Scientist: The target is a putative pre-16S rRNA nuclease from Dehalococcoidia: MALDVGDSRIGVALSDPLEMLASPLTIIKRLNEASDLQSVANLVNEHKAGKLLVGLPLSLSGETGMQAEKVKAFASRLQAALSIPLEMVDERFSTVTAREYMSETGRKKDRFKKDDAIAAAVILQSYLDEASSRQAKMS

The starting design is a 72-residue minibinder: MSRREKRRFYRRMLRRLKRELRRGAEEFFGQMLEEGEGTAEELDEIKERFLRLMYRMLERMMQRMLEAALAQ

This is the structural model for those sequences.
């Protein structure tokens, strides 16, 4: 399962049992930290997720800004509340293909609400694709 | 398994993954439409662009796995 944590919404994506395919699942409308943590925990339990990925919004220079610190703090609280592994993933790490999608929309300034779940799915798929590439090289 | 059988296996896997991805996308974007997150036309356009991106990623992943299997 992967999260794209924003100020007002959290985008959620889920992988298939074979960990080959990522799909957007839902959007959590944020209310307060306790409610948000519970909402994520409920989804993890409902879908039997074995691992949680949290996208880390870094600046263009790669430096941690205030948004990234907010996400790290949320992820830390979330890790403490969950029994499954949590991993932070650099959102700039999204493949060139994901960047191509964002530039092809032609409406970069007019993001839709569902974009958070799409972003989470792209993050998760990029992660699964890299994991597959590492296995192929090692075998 | 022969080289021909390996190619057939990964091609079948790719087709199945594409169907599953489309089905999941249809469910998600259908929910977004019901919640008023855009017009049907806007959501369909975004859905199809998303699917094109994901299909390309799946195609590359399957090709790499096939190449690894053929090298054994």
């Amino acid at each position: 399962m992967a999260l794209d944590v924003g100020d007002s919404r959290i985008g959620v994506a889920l992988s298939d049992p074979l960990e080959m395919l990522a799909s957007p699942l839902t959007i959590i409308k944020r209310l307060n930290e306790a409610s948000d943590l519970q909402s994520v925990a409920n989804l993890v339990n409902e879908h039997k997720a074995g691992k949680l990925l949290v996208g880390l919004p870094l600046s263009l220079s790669g430096e941690t800004g205030m948004q990234a610190e907010k996400v790290k703090a949320f992820a830390s609280r979330l890790q403490a509340a969950l029994s499954i592994p949590l991993e932070m993933v650099d959102e700039r790490f999204s493949t060139v293909t994901a960047r191509e999608y964002m530039s092809e929309t032609g409406r970069k300034k007019d993001r839709f609400k569902k974009d958070d779940a799409i972003a989470a799915a792209v993050i998760l798929q990029s992660y699964l694709d890299e994991a597959s590439s590492r296995q192929a090289k090692m075998s | 398994m022969s080289r021909r059988e390996k190619r057939r296996f990964y091609r079948r896997m790719l087709r199945r993954l594409k169907r599953e991805l489309r089905r999941g996308a249809e469910e998600f974007f259908g929910q977004m439409l019901e919640e008023g997150e855009g017009t049907a036309e806007e959501l369909d356009e975004i859905k199809e662009r998303f699917l094109r991106l994901m299909y390309r990623m799946l195609e590359r992943m399957m090709q790499r796995m096939l190449e690894a299997a053929l090298a054994q």

Where does it sit?

Colleague: Its two helices lie across the target's loop at Met20 and Leu21, the strand through Pro24, and the helices bearing Tyr101, Ile118 and Asp129. Nothing here was made or tested; structures and outcomes alike are computed. Each variant alters the binder and is compared with the template, the best design so far.

Scientist: How does phenylalanine 28 to tyrosine affect the predicted favourability of binding?

Colleague: It goes up. This first-helix ring still rests on the target's Pro24, Leu25 and Ala117, while the added hydroxyl hydrogen-bonds to Asp115, probably explaining the gain. Binder Glu37 also gains a salt bridge to target Lys29. This becomes the template.

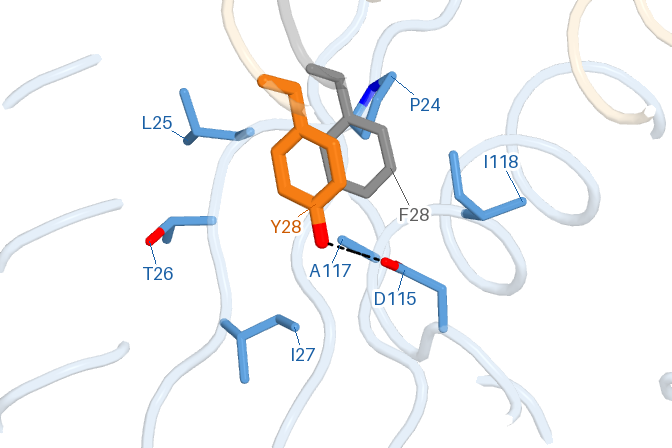
Phenylalanine 28 to tyrosine near target Pro24, Leu25 and Asp115, with the old side chain gray, the new orange and target residues blue. Dashes in these pictures mark polar contacts in a single prediction; the discussion ignores those that don't recur across predictions.

Scientist: With isoleucine 46 to threonine, would the modelled binder hold on more firmly?

Colleague: No, about as firmly. On the second helix, isoleucine grazes target Lys113, while the smaller threonine meets Phe112, apparently an even trade. The template stays.

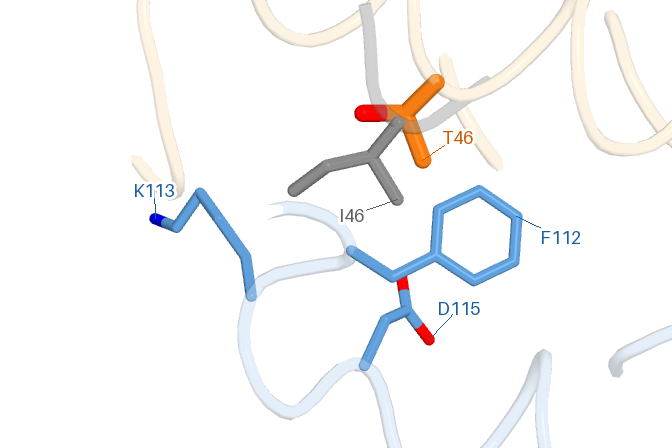
Isoleucine 46 to threonine near target Phe112, Lys113 and Asp115.

Scientist: Take glutamate 20 to leucine, glycine 24 to lysine, isoleucine 46 to threonine and leucine 53 to threonine. Is predicted binding stronger or weaker?

Colleague: Stronger. Binder Leu20 packs against target Leu21, which glutamate only brushed, and Lys24 reaches target Ser23, where glycine made no lasting contact. Binder Thr53 keeps leucine's contact with target Tyr101, while Thr46 has no steady partner. Better nonpolar packing may help, but no single replacement can be credited. All four carry forward.

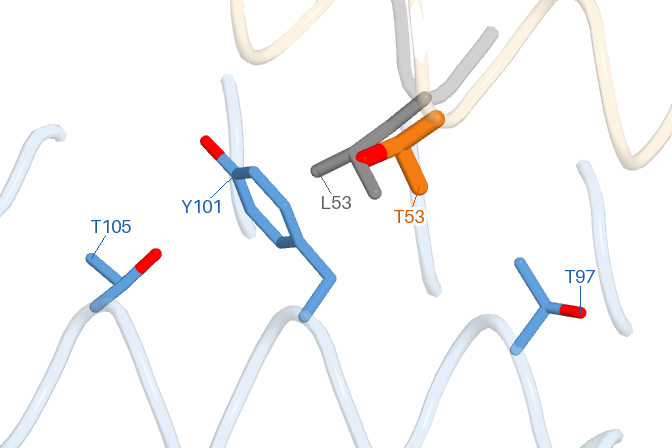
Leucine 53 to threonine near target Thr97, Tyr101 and Thr105.

Scientist: What happens to predicted binding with tyrosine 28 to glutamate, glutamate 42 to asparagine, arginine 56 to phenylalanine and alanine 68 to tyrosine?

Colleague: It drops sharply, leaving no reliable placement. In the template, binder Glu42 touches target Phe112, Arg56 touches Thr97 and Ala68 skims Ala136. Swapping the ring at 28 for an acid beside target Asp115 could be repulsive, though any of the four may contribute. None is kept.

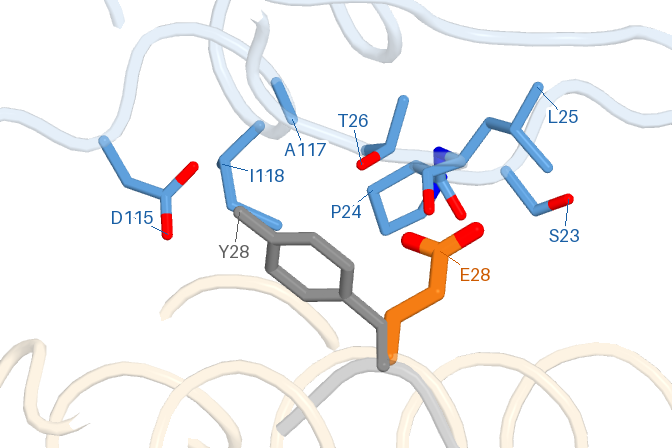
Tyrosine 28 to glutamate, overlaid on the earlier pose, near target Pro24, Leu25 and Asp115.

Scientist: Would tyrosine 28 to phenylalanine give a firmer predicted hold?

Colleague: No, a looser one. The ring keeps the target's Pro24, Leu25 and Ala117 but loses Ile118 and the hydrogen bond to Asp115, supporting a role for the hydroxyl. Binder Glu37 also loses its salt bridge to target Arg9. Tyrosine stays.

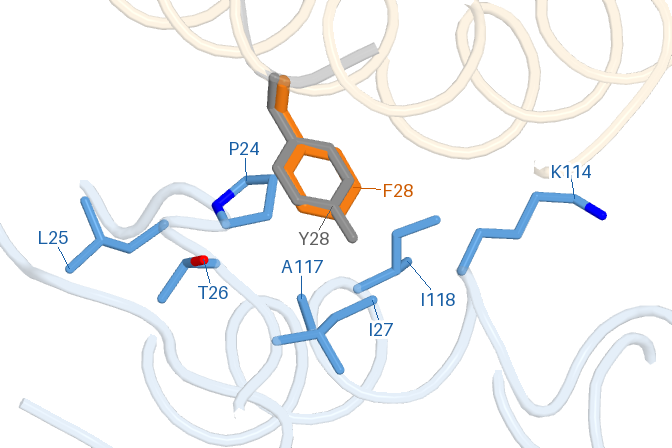
Tyrosine 28 to phenylalanine near target Pro24, Leu25 and Ala117.

Scientist: Methionine 62 to arginine: stronger or weaker in the prediction?

Colleague: Neither; about equal. Methionine lies against target Met20 and arginine finds no stable partner, so that second-helix contact seems dispensable. The template is unchanged.

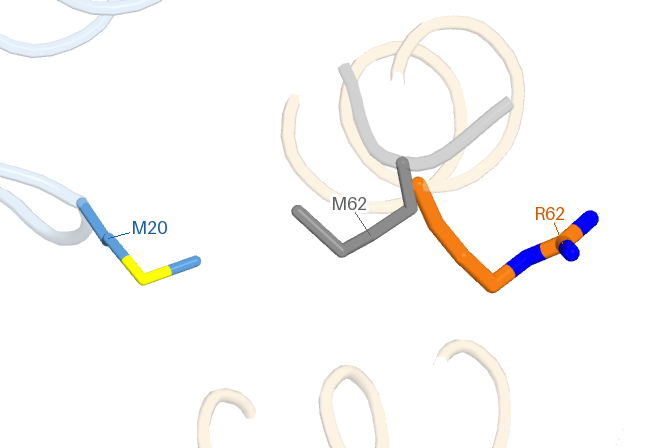
Methionine 62 to arginine near target Met20.

Scientist: How does computed binding respond to tyrosine 28 to phenylalanine, glutamate 45 to asparagine, arginine 49 to tyrosine and methionine 54 to tyrosine?

Colleague: It falls steeply, and the binder cannot be placed with confidence. Binder Glu45 has no regular partner in the template, but Arg49 rests on target Tyr101, and Met54 on Ala22, Val122 and Gln125. New rings might crowd those surfaces, on top of the lost hydroxyl at 28. The causes can't be separated, and all four are dropped.

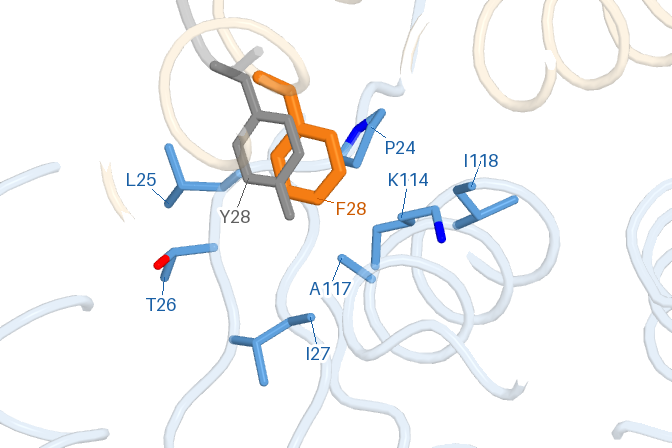
Tyrosine 28 to phenylalanine near target Pro24, Leu25 and Ile118.

Scientist: Would methionine 32 to phenylalanine tighten the modelled grip?

Colleague: No, it loosens it. The first-helix methionine just brushes target Ile27 and Asp115. The ring packs on Ile27, but binder Glu37 loses its bridge to target Arg9, which may outweigh that. Methionine stays.

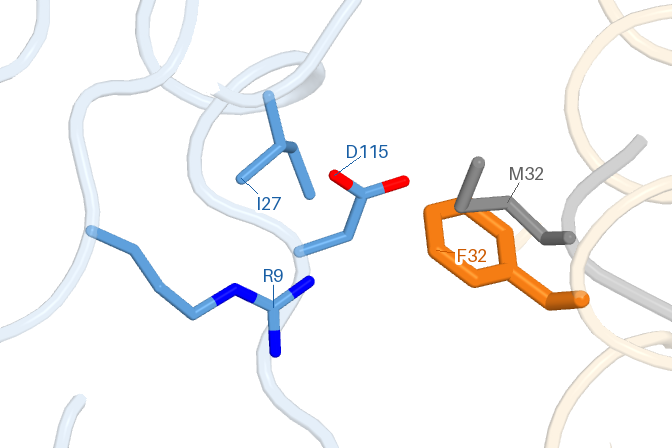
Methionine 32 to phenylalanine near target Arg9, Ile27 and Asp115.

Scientist: Is predicted binding stronger or weaker with phenylalanine 50 to leucine?

Colleague: Much weaker. From the second helix, phenylalanine covers the target's nonpolar Pro24, Ile118, Ala121 and Val122. Leucine reaches only the first two, and binder Tyr28 loses target Ile118. Branched leucine may fit this patch poorly, and it is not kept.

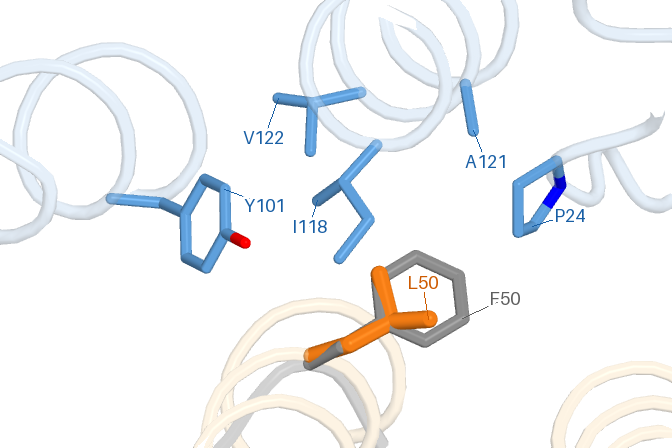
Phenylalanine 50 to leucine near target Pro24, Ile118, Ala121 and Val122.

Scientist: What do lysine 24 to arginine, tyrosine 28 to phenylalanine and glutamate 37 to leucine do to the predicted favourability?

Colleague: It goes down. Binder Arg24 adds a hydrogen bond to target Ser23, but Phe28 lacks the one to Asp115. In the binder's loop, Leu37 merely touches target Lys113, where glutamate paired with Arg9, Lys29 and Lys113. Those losses plausibly dominate, though the change at 28 is costly even alone. The template stands.

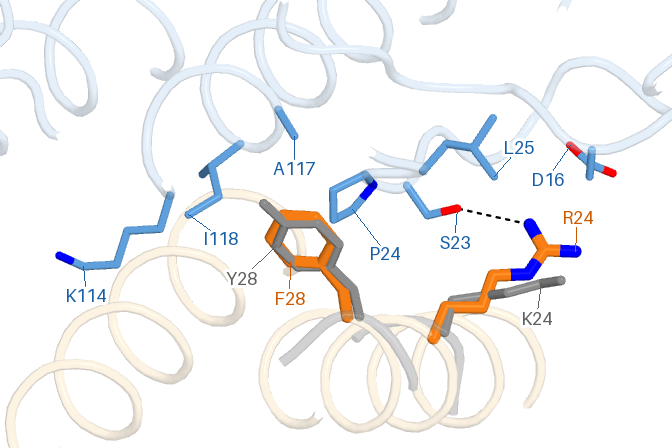
Tyrosine 28 to phenylalanine and lysine 24 to arginine near target Ser23, Pro24 and Leu25.

Scientist: With methionine 65 to isoleucine, is the binder expected to hold more firmly?

Colleague: No, much as before. Late in the second helix, methionine packs on target Met20, while isoleucine only skims Met20 and Ser132. Binder Glu37 loses its bridge to target Lys113, but neither loss seems to matter much. Methionine remains.

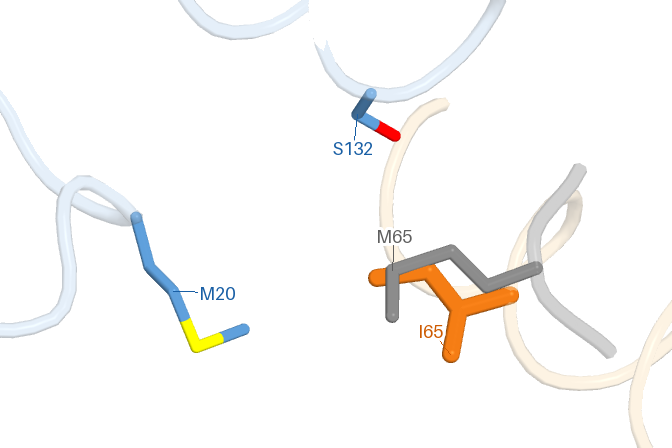
Methionine 65 to isoleucine near target Met20 and Ser132.

Scientist: Leucine 17 to lysine, methionine 57 to lysine, leucine 58 to glutamine and arginine 64 to glutamate: stronger or weaker, as modelled?

Colleague: About equal. Binder Lys17 trades packing on target Met20 for a hydrogen bond to Glu19's backbone. Binder Lys57 gives up target Ser126 but hydrogen-bonds to Thr97 and pairs with Asp129. Binder Gln58 still touches target Leu21, and Glu64 loses arginine's faint contacts. Polar gains may offset lost packing. Nothing carries forward.

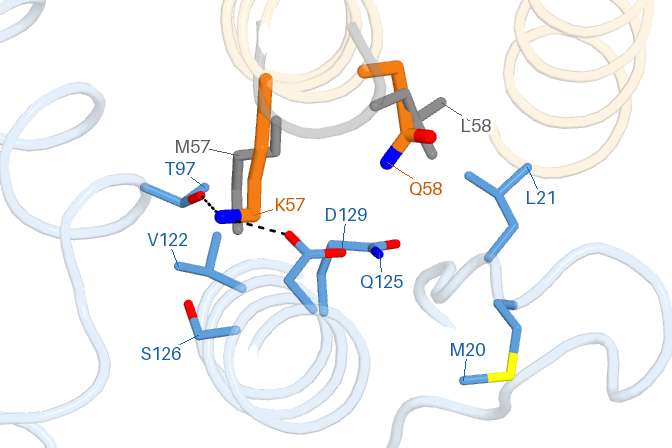
Methionine 57 to lysine and leucine 58 to glutamine near target Leu21, Thr97 and Asp129.

Scientist: How is predicted binding affected by glutamate 27 to arginine, glutamine 31 to methionine and methionine 61 to arginine?

Colleague: It improves. Binder Arg27 hydrogen-bonds to target Leu25's backbone, where glutamate had no steady contact, and Met31 packs on Thr26, which glutamine hardly reached. Binder Arg61 keeps methionine's contacts with target Met20 and Asp129, adding a salt bridge to Asp129 and hydrogen bonds to the Glu19 and Met20 backbone. Arginine suits acids and carbonyls, but the credit belongs to the set, which enters the template.

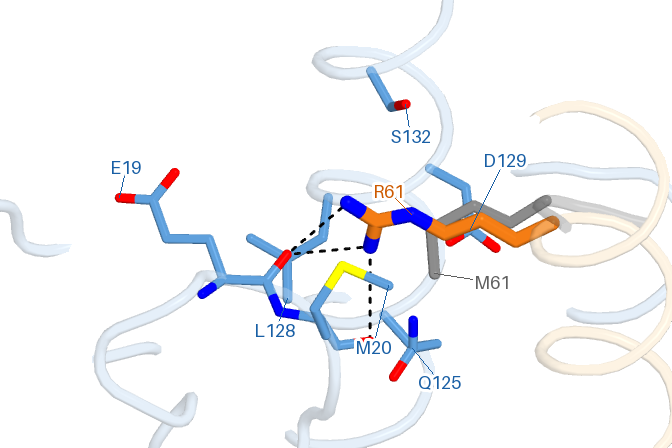
Methionine 61 to arginine near target Glu19, Met20 and Asp129.

Scientist: Would phenylalanine 50 to glycine make the predicted hold firmer?

Colleague: Yes, firmer. The ring's packing is gone, and glycine scarcely touches target Tyr101 and Ile118. However, binder Phe29 and Thr46 now meet target Asp115, and Arg49 leaves Tyr101 for a salt bridge with Glu104. Perhaps removing the side chain lets the helices settle in a way leucine does not, though the contacts don't fully explain it. Glycine is carried forward.

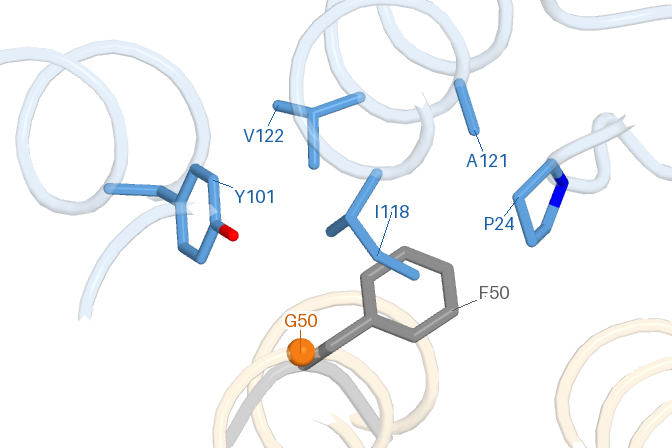
Phenylalanine 50 to glycine near target Pro24, Tyr101 and Ile118.

Scientist: Is computed binding stronger or weaker with arginine 49 to tyrosine, methionine 57 to histidine, leucine 58 to histidine and methionine 65 to isoleucine?

Colleague: Far weaker, with no dependable pose. Tyrosine cannot form the salt bridge to target Glu104. Histidines may fit badly where binder Met57 lies along target Thr97, Val122, Gln125 and Ser126, and Leu58 against Leu21. Isoleucine at 65 was tolerated alone earlier, so suspicion falls on the others. The template stays.

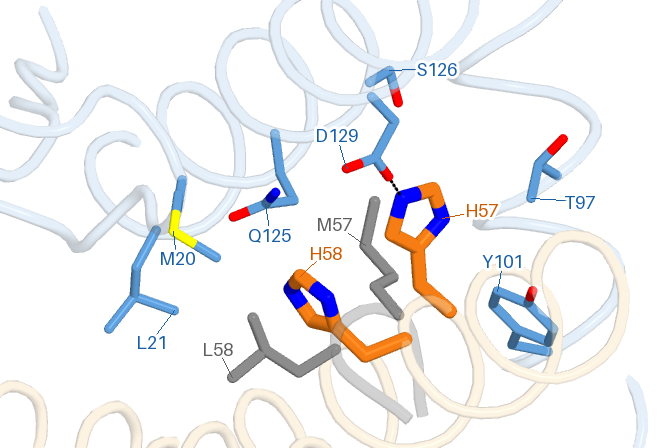
Methionine 57 to histidine and leucine 58 to histidine near target Leu21, Thr97 and Gln125.

Scientist: How does methionine 13 to glutamine affect the predicted favourability?

Colleague: It is essentially unaffected. This first-helix methionine only grazes target Met20, and glutamine makes no lasting contact, so there seems little to lose. Methionine stays.

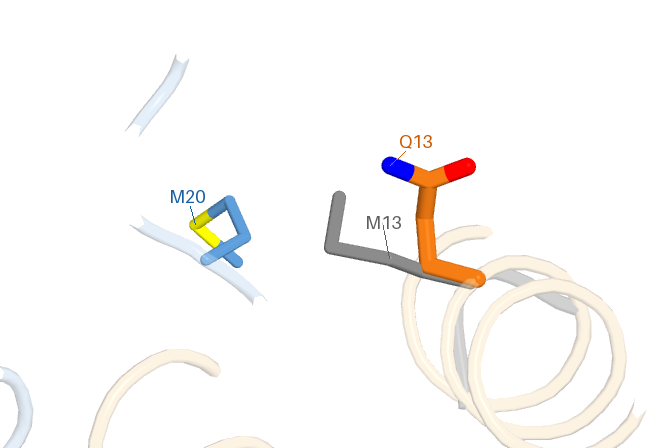
Methionine 13 to glutamine near target Met20.

Scientist: With glutamate 42 to valine, would the modelled binder hold on more firmly?

Colleague: No, far less firmly, with no trustworthy placement. Glutamate, early in the second helix, rests on target Phe112, and that contact alone doesn't explain so large a drop. Valine loses the charge and favours helices less, either of which might matter. Glutamate stays.

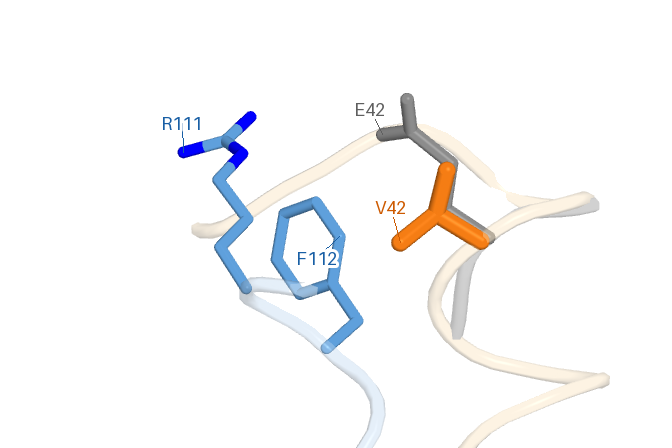
Glutamate 42 to valine, overlaid on the earlier pose, near target Arg111 and Phe112.

Scientist: Methionine 65 to tryptophan: is predicted binding stronger or weaker?

Colleague: Much weaker. Tryptophan keeps the contact with target Met20 and hydrogen-bonds to Ser132, but the binder shifts, and its Glu37 and Arg49 lose their bridges to target Arg9 and Glu104. Since isoleucine was tolerated, bulk is the likely problem. It is not kept.

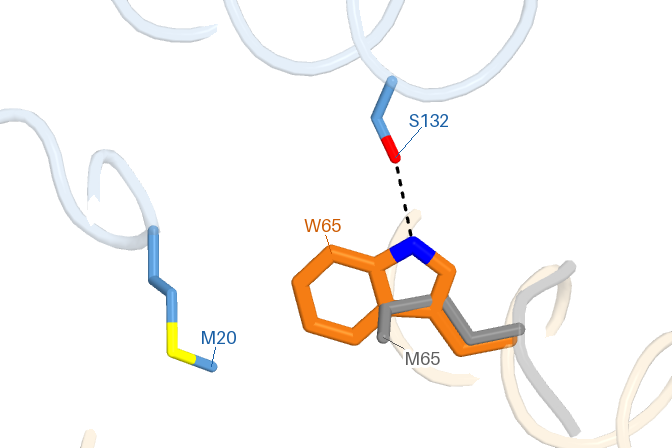
Methionine 65 to tryptophan near target Met20 and Ser132.

Scientist: Which design is best overall?

Colleague: The template that gained Gly50, with a confidently modelled interface and far better predicted binding than the start: MSRREKRRFYRRMLRRLKRLLRRKAERYFGMMLEEGEGTAEELDETKERGLRTMYRMLERRMQRMLEAALAQ

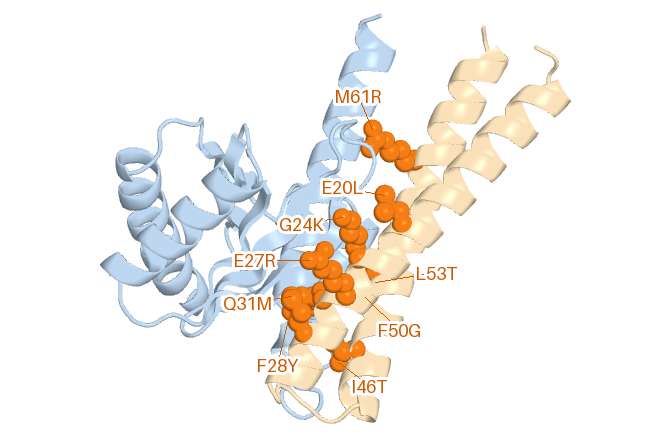
The final complex, with the target pale blue, the binder pale orange and side chains that differ from the start as orange spheres.

Scientist: So what does this target want from a binder?

Colleague: The predictions favor tyrosine at binder position 28, its ring on the target's Pro24 strand and its hydroxyl on Asp115. Nonpolar binder residues at 17, 20, 21 and 58 cover target Met20 and Leu21, while flexible methionines at 54 and 57 lie along the Gln125 helix. Around them sit complementary charges: binder Glu37 with target Arg9 and Lys29, Arg49 with Glu104, and Arg61 with Asp129, although none is tested by a lone replacement.

They also favor keeping glutamate at binder 42, and glycine at 50 over phenylalanine, with leucine there faring badly. Positions 13 and 62 tolerate the polar residues tried. They disfavor losing the hydroxyl at 28, valine at 42, and bulky rings at 32 or 65, whose new local contacts come with lost salt bridges elsewhere.